Engineer: What is the starting design, and how does it sit on its target?

The target is a DUF4426 domain-containing protein from Xanthomonadaceae: MRIPTSGLKAFALSAVLPLLGACSGGQAPTPAQFVPPTPAVAELGGQLRARYTLVPTLALDQAMARGYGIERREGTALLLVALRHDEGDGNERGVEGEVRAQARDLSGRQQQVAMRTLRSGDYVDHVGLVDIGPRDVIRVEVDAVVEGRSYRFDFQRNL

The starting design is a 92-residue minibinder: DDDDEPDGILRTVEVILETPADPDIKDYVIPMIFRFLFANLPAGVTAKLTVRNEGGITTFTVTLSSYYKKRLRRLERKLRKFLRKLKEELEQ

Folding the sequences together gives this model.
Amino acid sequence: MRIPTSGLKAFALSAVLPLLGACSGGQAPTPAQFVPPTPAVAELGGQLRARYTLVPTLALDQAMARGYGIERREGTALLLVALRHDEGDGNERGVEGEVRAQARDLSGRQQQVAMRTLRSGDYVDHVGLVDIGPRDVIRVEVDAVVEGRSYRFDFQRNL
Amino acid sequence: DDDDEPDGILRTVEVILETPADPDIKDYVIPMIFRFLFANLPAGVTAKLTVRNEGGITTFTVTLSSYYKKRLRRLERKLRKFLRKLKEELEQ
């Protein structure tokens, strides 16, 4: 019995294979797709900046929600804040700090946002949940402390 | 800064990570890619993550699109470095 593996017939088999098998599997799960919103940036001064977003938790993929330690639930939005230092060469690096936030709806109702720090590899994200109503407009005020200095920014989002 | 202007040409780039099909690997990789994008995605660039399981392999495809050539190229370079490092970590 000879070895078929070195045979020239392997090239013919390869030519048949590229067509279609990779694209379909009767048992394979449907591909998951996700389009993250572009994070906004607040310039805090001294080359310190905050990248932030506020997104309904129902817009998150389940694995993303698990990675942030939150549940996808109607009536809630995820607040993310990352403090970054602009290195001046097109690069940024993460910065340690304390982050607090408050949210206000159009009626003026105010909530303190419980922020917690999530560390993973080289990333430090500040994560909070905001209660929201249908088609809500939320104003968020964020306070950060970095190396003993205080910074503040605010933003508004239509949810 | 001033030379990163939109030029009317939409450019699209795909960057791919393949791993063994394993729910624990997926649960680690997907959040890491999202955190990379949250930290690095600039204005004017859109991203899409597609996750496909087939034949014991999971394929993570990050598709980047932009009219801004320089910021797209910079993000692509950062993404390729990030995914290479992530793959090395998974192979330990």

Analyst: All structures and binding effects here are computed, not measured in a laboratory. The binder's first helix lies across the target, with F38 nestled among target P39, R51, Y52, T53 and L80 to A82. In its second strand, L49 and V51 make backbone hydrogen bonds with target F34 and A32. Its second helix reaches target G90, D122 and Y123.

Engineer: What happens in the first trial, with D to S at position 27 and F to M at position 36?

Analyst: Computed binding holds level, so neither is kept. In the first helix, serine gives up the salt bridge to target R66, while methionine rests against target Y123, which phenylalanine only grazed. The effects may be small or may cancel.

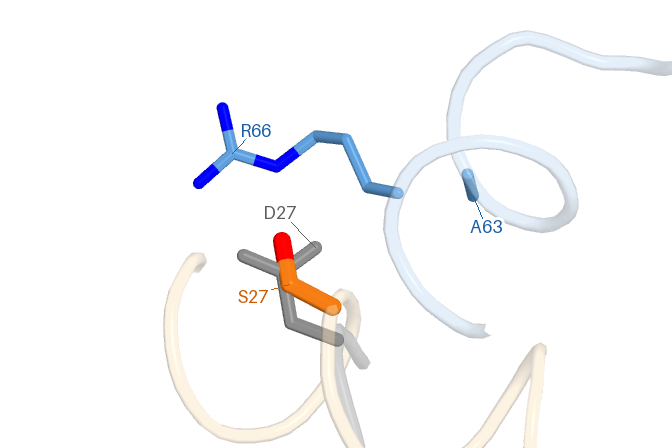
D to S at binder position 27 near target A63 and R66, with the old side chain gray, the new one orange and the target's residues blue. Here and below, any dashes link polar atoms that lie close in one sampled model; the discussion ignores those that don't recur across predictions.

Engineer: And N to T at position 53?

Analyst: It is predicted to be harmless but no help, and is dropped. Neither side chain keeps up a target contact from this spot on the second strand.

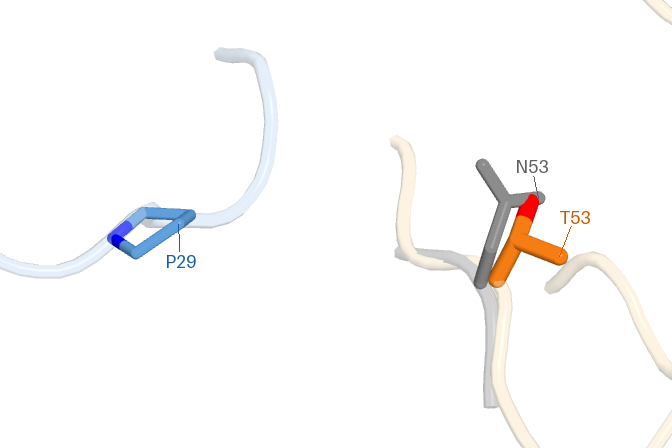
N to T at binder position 53, with target P29.

Engineer: How about L to F at position 37 with N to D at position 40?

Analyst: The pair is predicted to bind more tightly and becomes the best design so far. Both original residues, in the first helix, only brushed the target. Now the larger F37 leans on target P36, and the negatively charged D40 forms a salt bridge with target R84 and a hydrogen bond with Y123. Either could account for the gain.

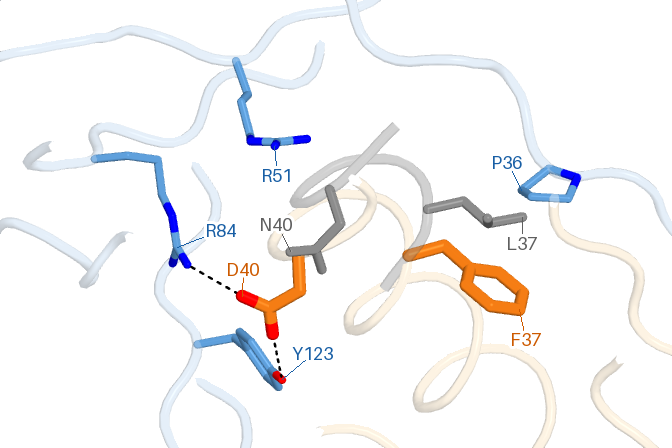
L to F at binder position 37 and N to D at 40, with target P36, R51, R84 and Y123.

Engineer: What about F to Y at position 38 with R to A at position 74?

Analyst: The modelled interface deteriorates sharply, and both are discarded. Tyrosine makes hydrogen bonds to the target backbone, but loses contact with target P39, V81 and D125 as the pose shifts. Alanine removes the second helix's hydrogen bond to the backbone of target D89. The snug pocket may not accommodate a hydroxyl, though either mutation could be responsible.

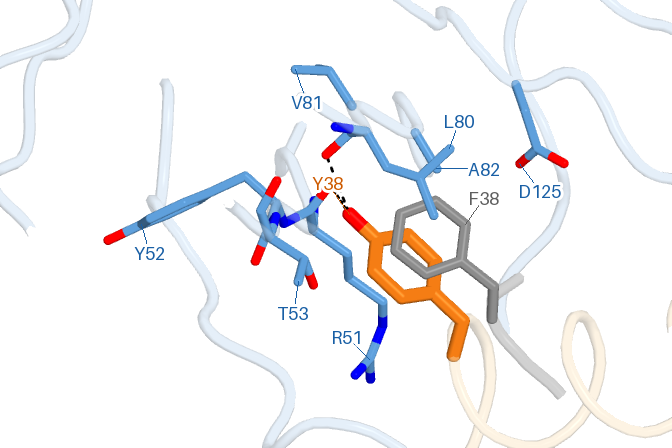
F to Y at binder position 38, with target R51, Y52, T53, L80, V81, A82 and D125.

Engineer: What comes of T to W at position 12, V to S at position 13 and V to F at position 51?

Analyst: Computed binding goes down, so none is retained. F51 preserves the backbone pairing with target A32, but lies against that residue instead of target F34. Positions 12 and 13, in the first strand, have little or no target contact. They might disturb the binder's own fold, so the loss cannot be pinned on F51.

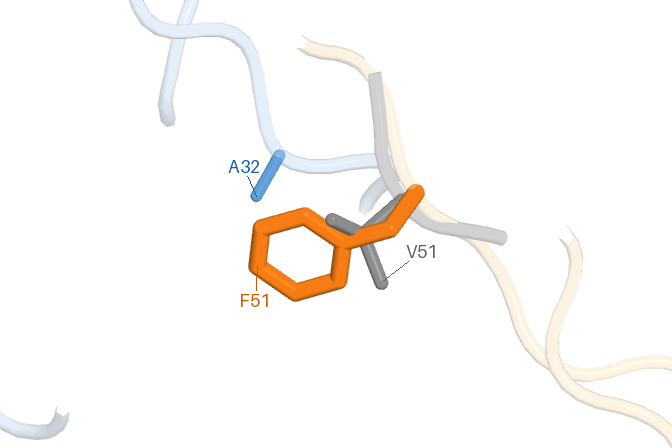
V to F at binder position 51 beside target A32, with the old binder laid onto the new pose.

Engineer: And F to K at position 38 with K to R at position 78?

Analyst: This design is predicted to bind much more weakly and is set aside. It has no reliable placement, so its contacts cannot be read. K78, in the second helix, only skimmed target N91 and E92. That makes the swap of a well-enclosed ring for a charge at 38 the likelier cause.

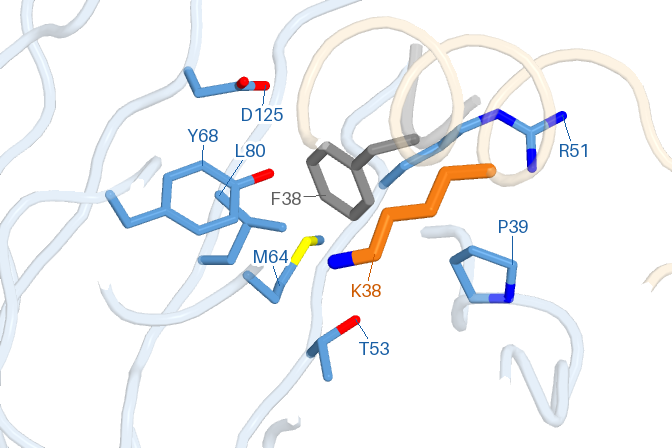
F to K at binder position 38, with target P39, R51, T53, M64, Y68, L80 and D125.

Engineer: What does F to Y at position 82 do?

Analyst: The modelled interface is about as good as before, and F82 stays. Either ring reaches from the second helix to target Y123, and the hydroxyl adds no evident interaction.

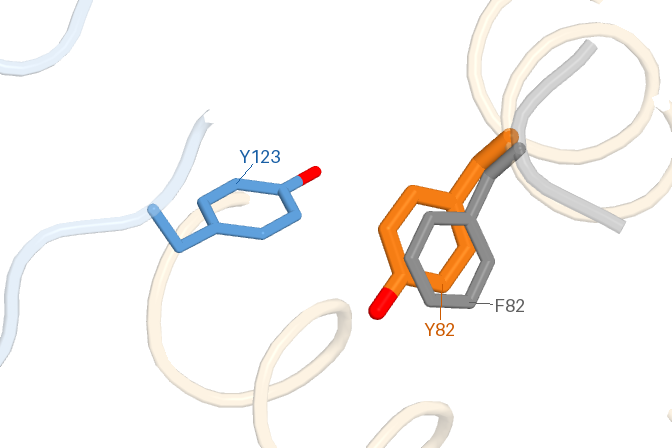
F to Y at binder position 82, with target Y123.

Engineer: How does M to R at position 32 fare?

Analyst: It is predicted to be harmless, without displacing the best design so far. Methionine in the first helix touched target S120, and arginine hydrogen bonds to it instead, apparently an even trade.

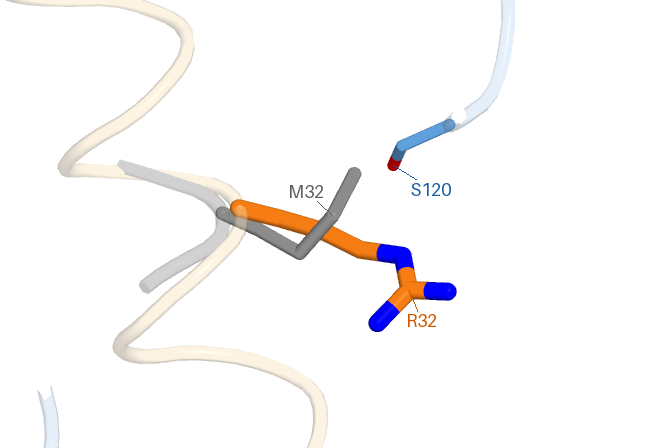
M to R at binder position 32, with target S120.

Engineer: What about D to H at position 40 with R to Y at position 52?

Analyst: Computed binding hardly moves, and neither is adopted. Histidine loses the salt bridge to target R84, but keeps the hydrogen bond to Y123 and also rests against it. On the second strand, tyrosine extends the contact with target P31 to P29. The salt bridge may be dispensable, or the added packing may compensate.

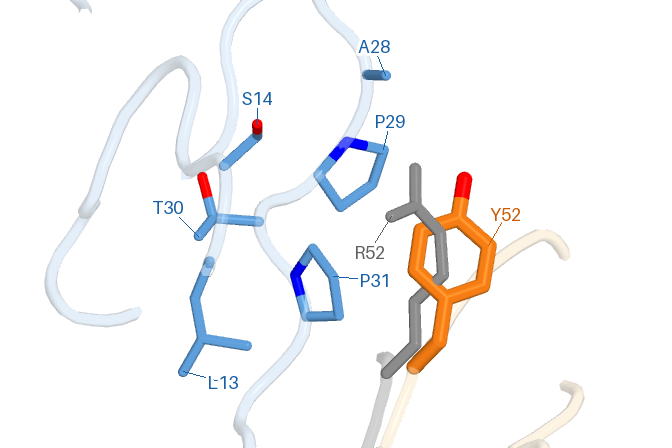
R to Y at binder position 52, with target L13, S14, A28, P29, T30 and P31.

Engineer: And L to E at position 41 with K to N at position 48?

Analyst: Together they are predicted to be harmful and are not kept. Loop residue 41 retains its backbone hydrogen bond to target R51, but binder F38 loses its own. In the second strand, the shorter N48 only grazes target Q33, where lysine lay against it, and binder T50 loses that contact too. Either mutation may have loosened the fit.

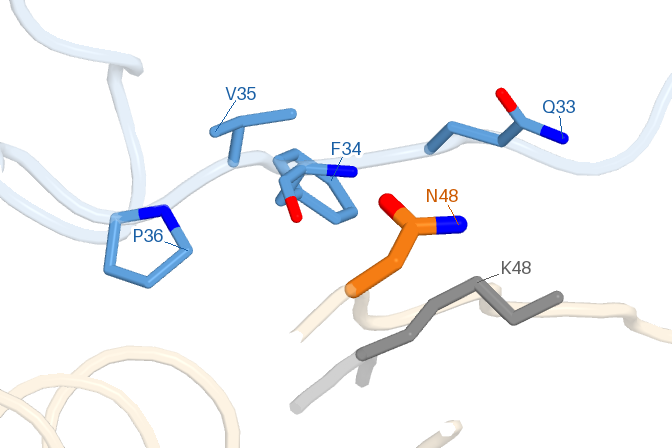
K to N at binder position 48, with target Q33, F34, V35 and P36.

Engineer: What happens with P to F at position 31?

Analyst: The modelled interface improves, making this the best design so far. Proline in the first helix reached only target G67, whereas phenylalanine spans M64, G67 and Y68. Glycine's lack of a side chain plausibly leaves room for a ring between those hydrophobic neighbours, and removing proline may also relax the helix. Nearby, binder D24 gains a salt bridge to target R66.

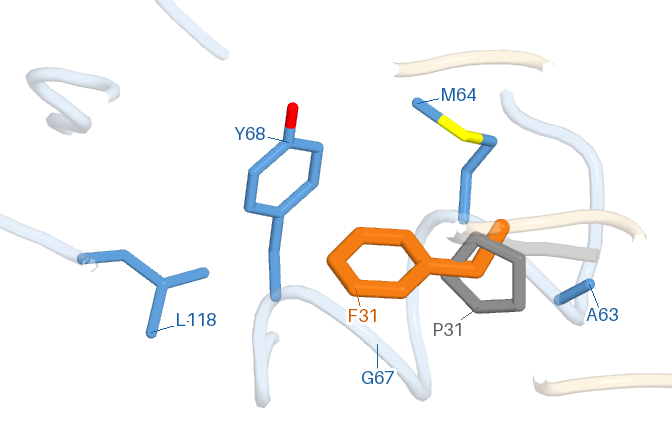
P to F at binder position 31, with target A63, M64, G67, Y68 and L118.

Engineer: How about T to I at position 50?

Analyst: Computed binding is essentially unchanged, so threonine remains. Isoleucine keeps the contact with target P31 but loses Q33, which binder K48 picks up. Extra hydrophobicity seems to add little at this strand position.

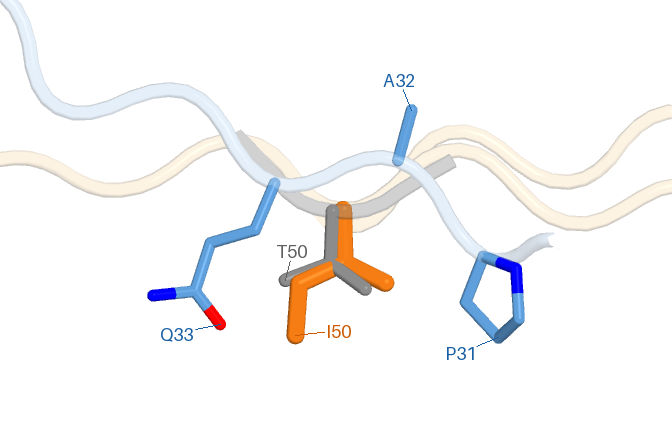
T to I at binder position 50, with target P31, A32 and Q33.

Engineer: And R to T at position 52 with N to T at position 53?

Analyst: The pair is predicted to be neutral and is left behind. The shorter T52 mostly withdraws from target P31, while position 53 skims target P29 either way. This end of the strand appears tolerant.

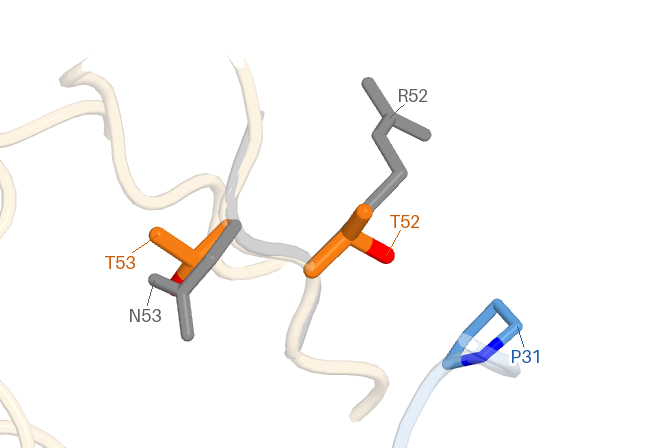
R to T at binder position 52 and N to T at 53 near target P31, with the old binder laid onto the new pose.

Engineer: What does F to Y at position 34 do?

Analyst: Computed binding goes down steeply, so phenylalanine stays. Its ring, in the first helix, sat against target F34 and M64, and with tyrosine the binder cannot be placed with any certainty. A single hydroxyl is the only difference, suggesting a close hydrophobic fit with no room or partner for it.

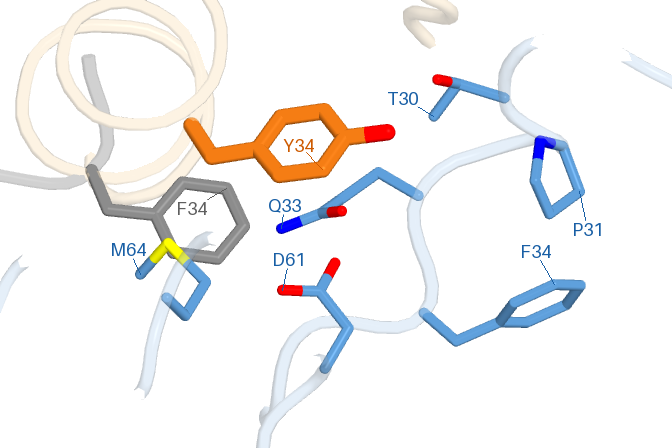
F to Y at binder position 34, with target T30, P31, Q33, F34, D61 and M64.

Engineer: What about M to K at position 32, R to M at position 35 and D to E at position 40?

Analyst: This design is predicted to bind more tightly and becomes the best design so far. K32 hydrogen bonds to target S120, which methionine by now only brushed. M35 lies against S120, giving up arginine's hydrogen bonds to S120 and L118 and its salt bridge to D125. The longer E40 keeps the bonds to target R84 and Y123 and also leans on Y123. Closer packing along the first helix may outweigh the lost polar bonds, but no single mutation can be credited.

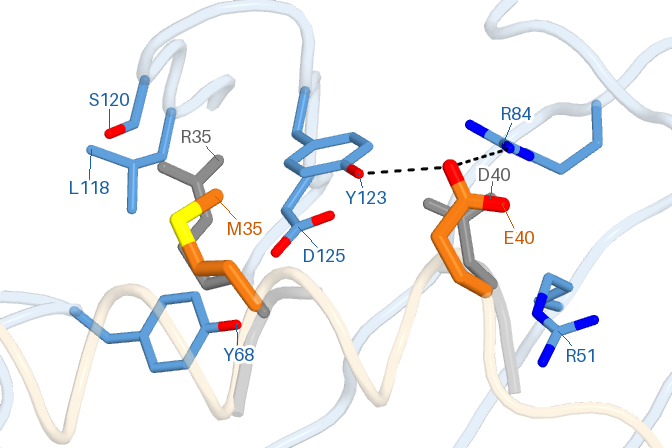
R to M at binder position 35 and D to E at 40, with target R51, Y68, R84, L118, S120, Y123 and D125.

Engineer: And D to I at position 24?

Analyst: It is predicted to make little difference and is not carried forward. Isoleucine loses the salt bridge to target R66 and gains no lasting contact, so that pairing at the helix's start seems to contribute little.

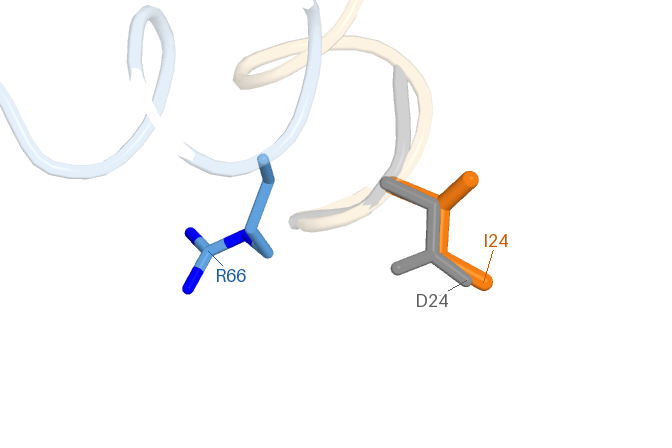
D to I at binder position 24, with target R66.

Engineer: Which design is best overall?

Analyst: The one carrying F31, K32, M35, F37 and E40. It is predicted to bind much more tightly than the starting design, with a confidently modelled interface.

Its sequence is: DDDDEPDGILRTVEVILETPADPDIKDYVIFKIFMFFFAELPAGVTAKLTVRNEGGITTFTVTLSSYYKKRLRRLERKLRKFLRKLKEELEQ

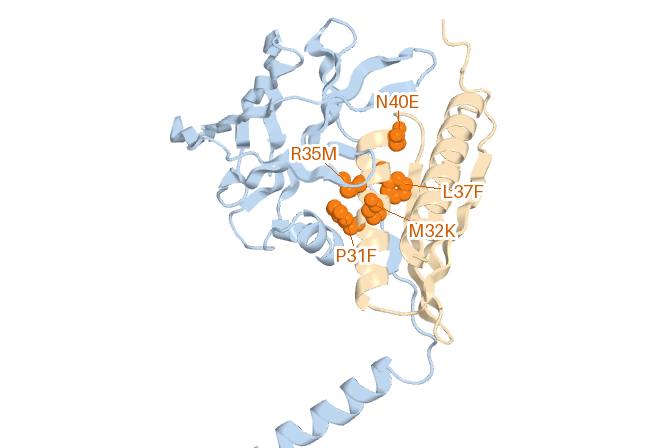
The whole final complex, with the target pale blue, the binder pale orange and the side chains that differ from the start as orange spheres.

Engineer: So what does this target want from a binder?

Analyst: The predictions favor a helix bearing hydrophobic rings, beside a strand whose positions 49 and 51 pair with the target's backbone. Binder position 31 favors phenylalanine over target M64, G67 and Y68, and position 34 favors it against target F34 and M64. Phenylalanine also appears preferred in the pocket at 38, though that position never changes alone.

With evidence only from combined mutations, the predictions also favor F37 against target P36, K32 and M35 by target S120, and a hydrogen-bonding residue at 40, such as glutamate, facing target R84 and Y123. Positions 24, 50, 52, 53 and 82 look tolerant.

They argue against tyrosine at 34 and, less directly, tyrosine or lysine at 38. E41 with N48, and F51 with W12 and S13, are also disfavored. Overall, well-fitted hydrophobic side chains appear to matter more here than any one salt bridge.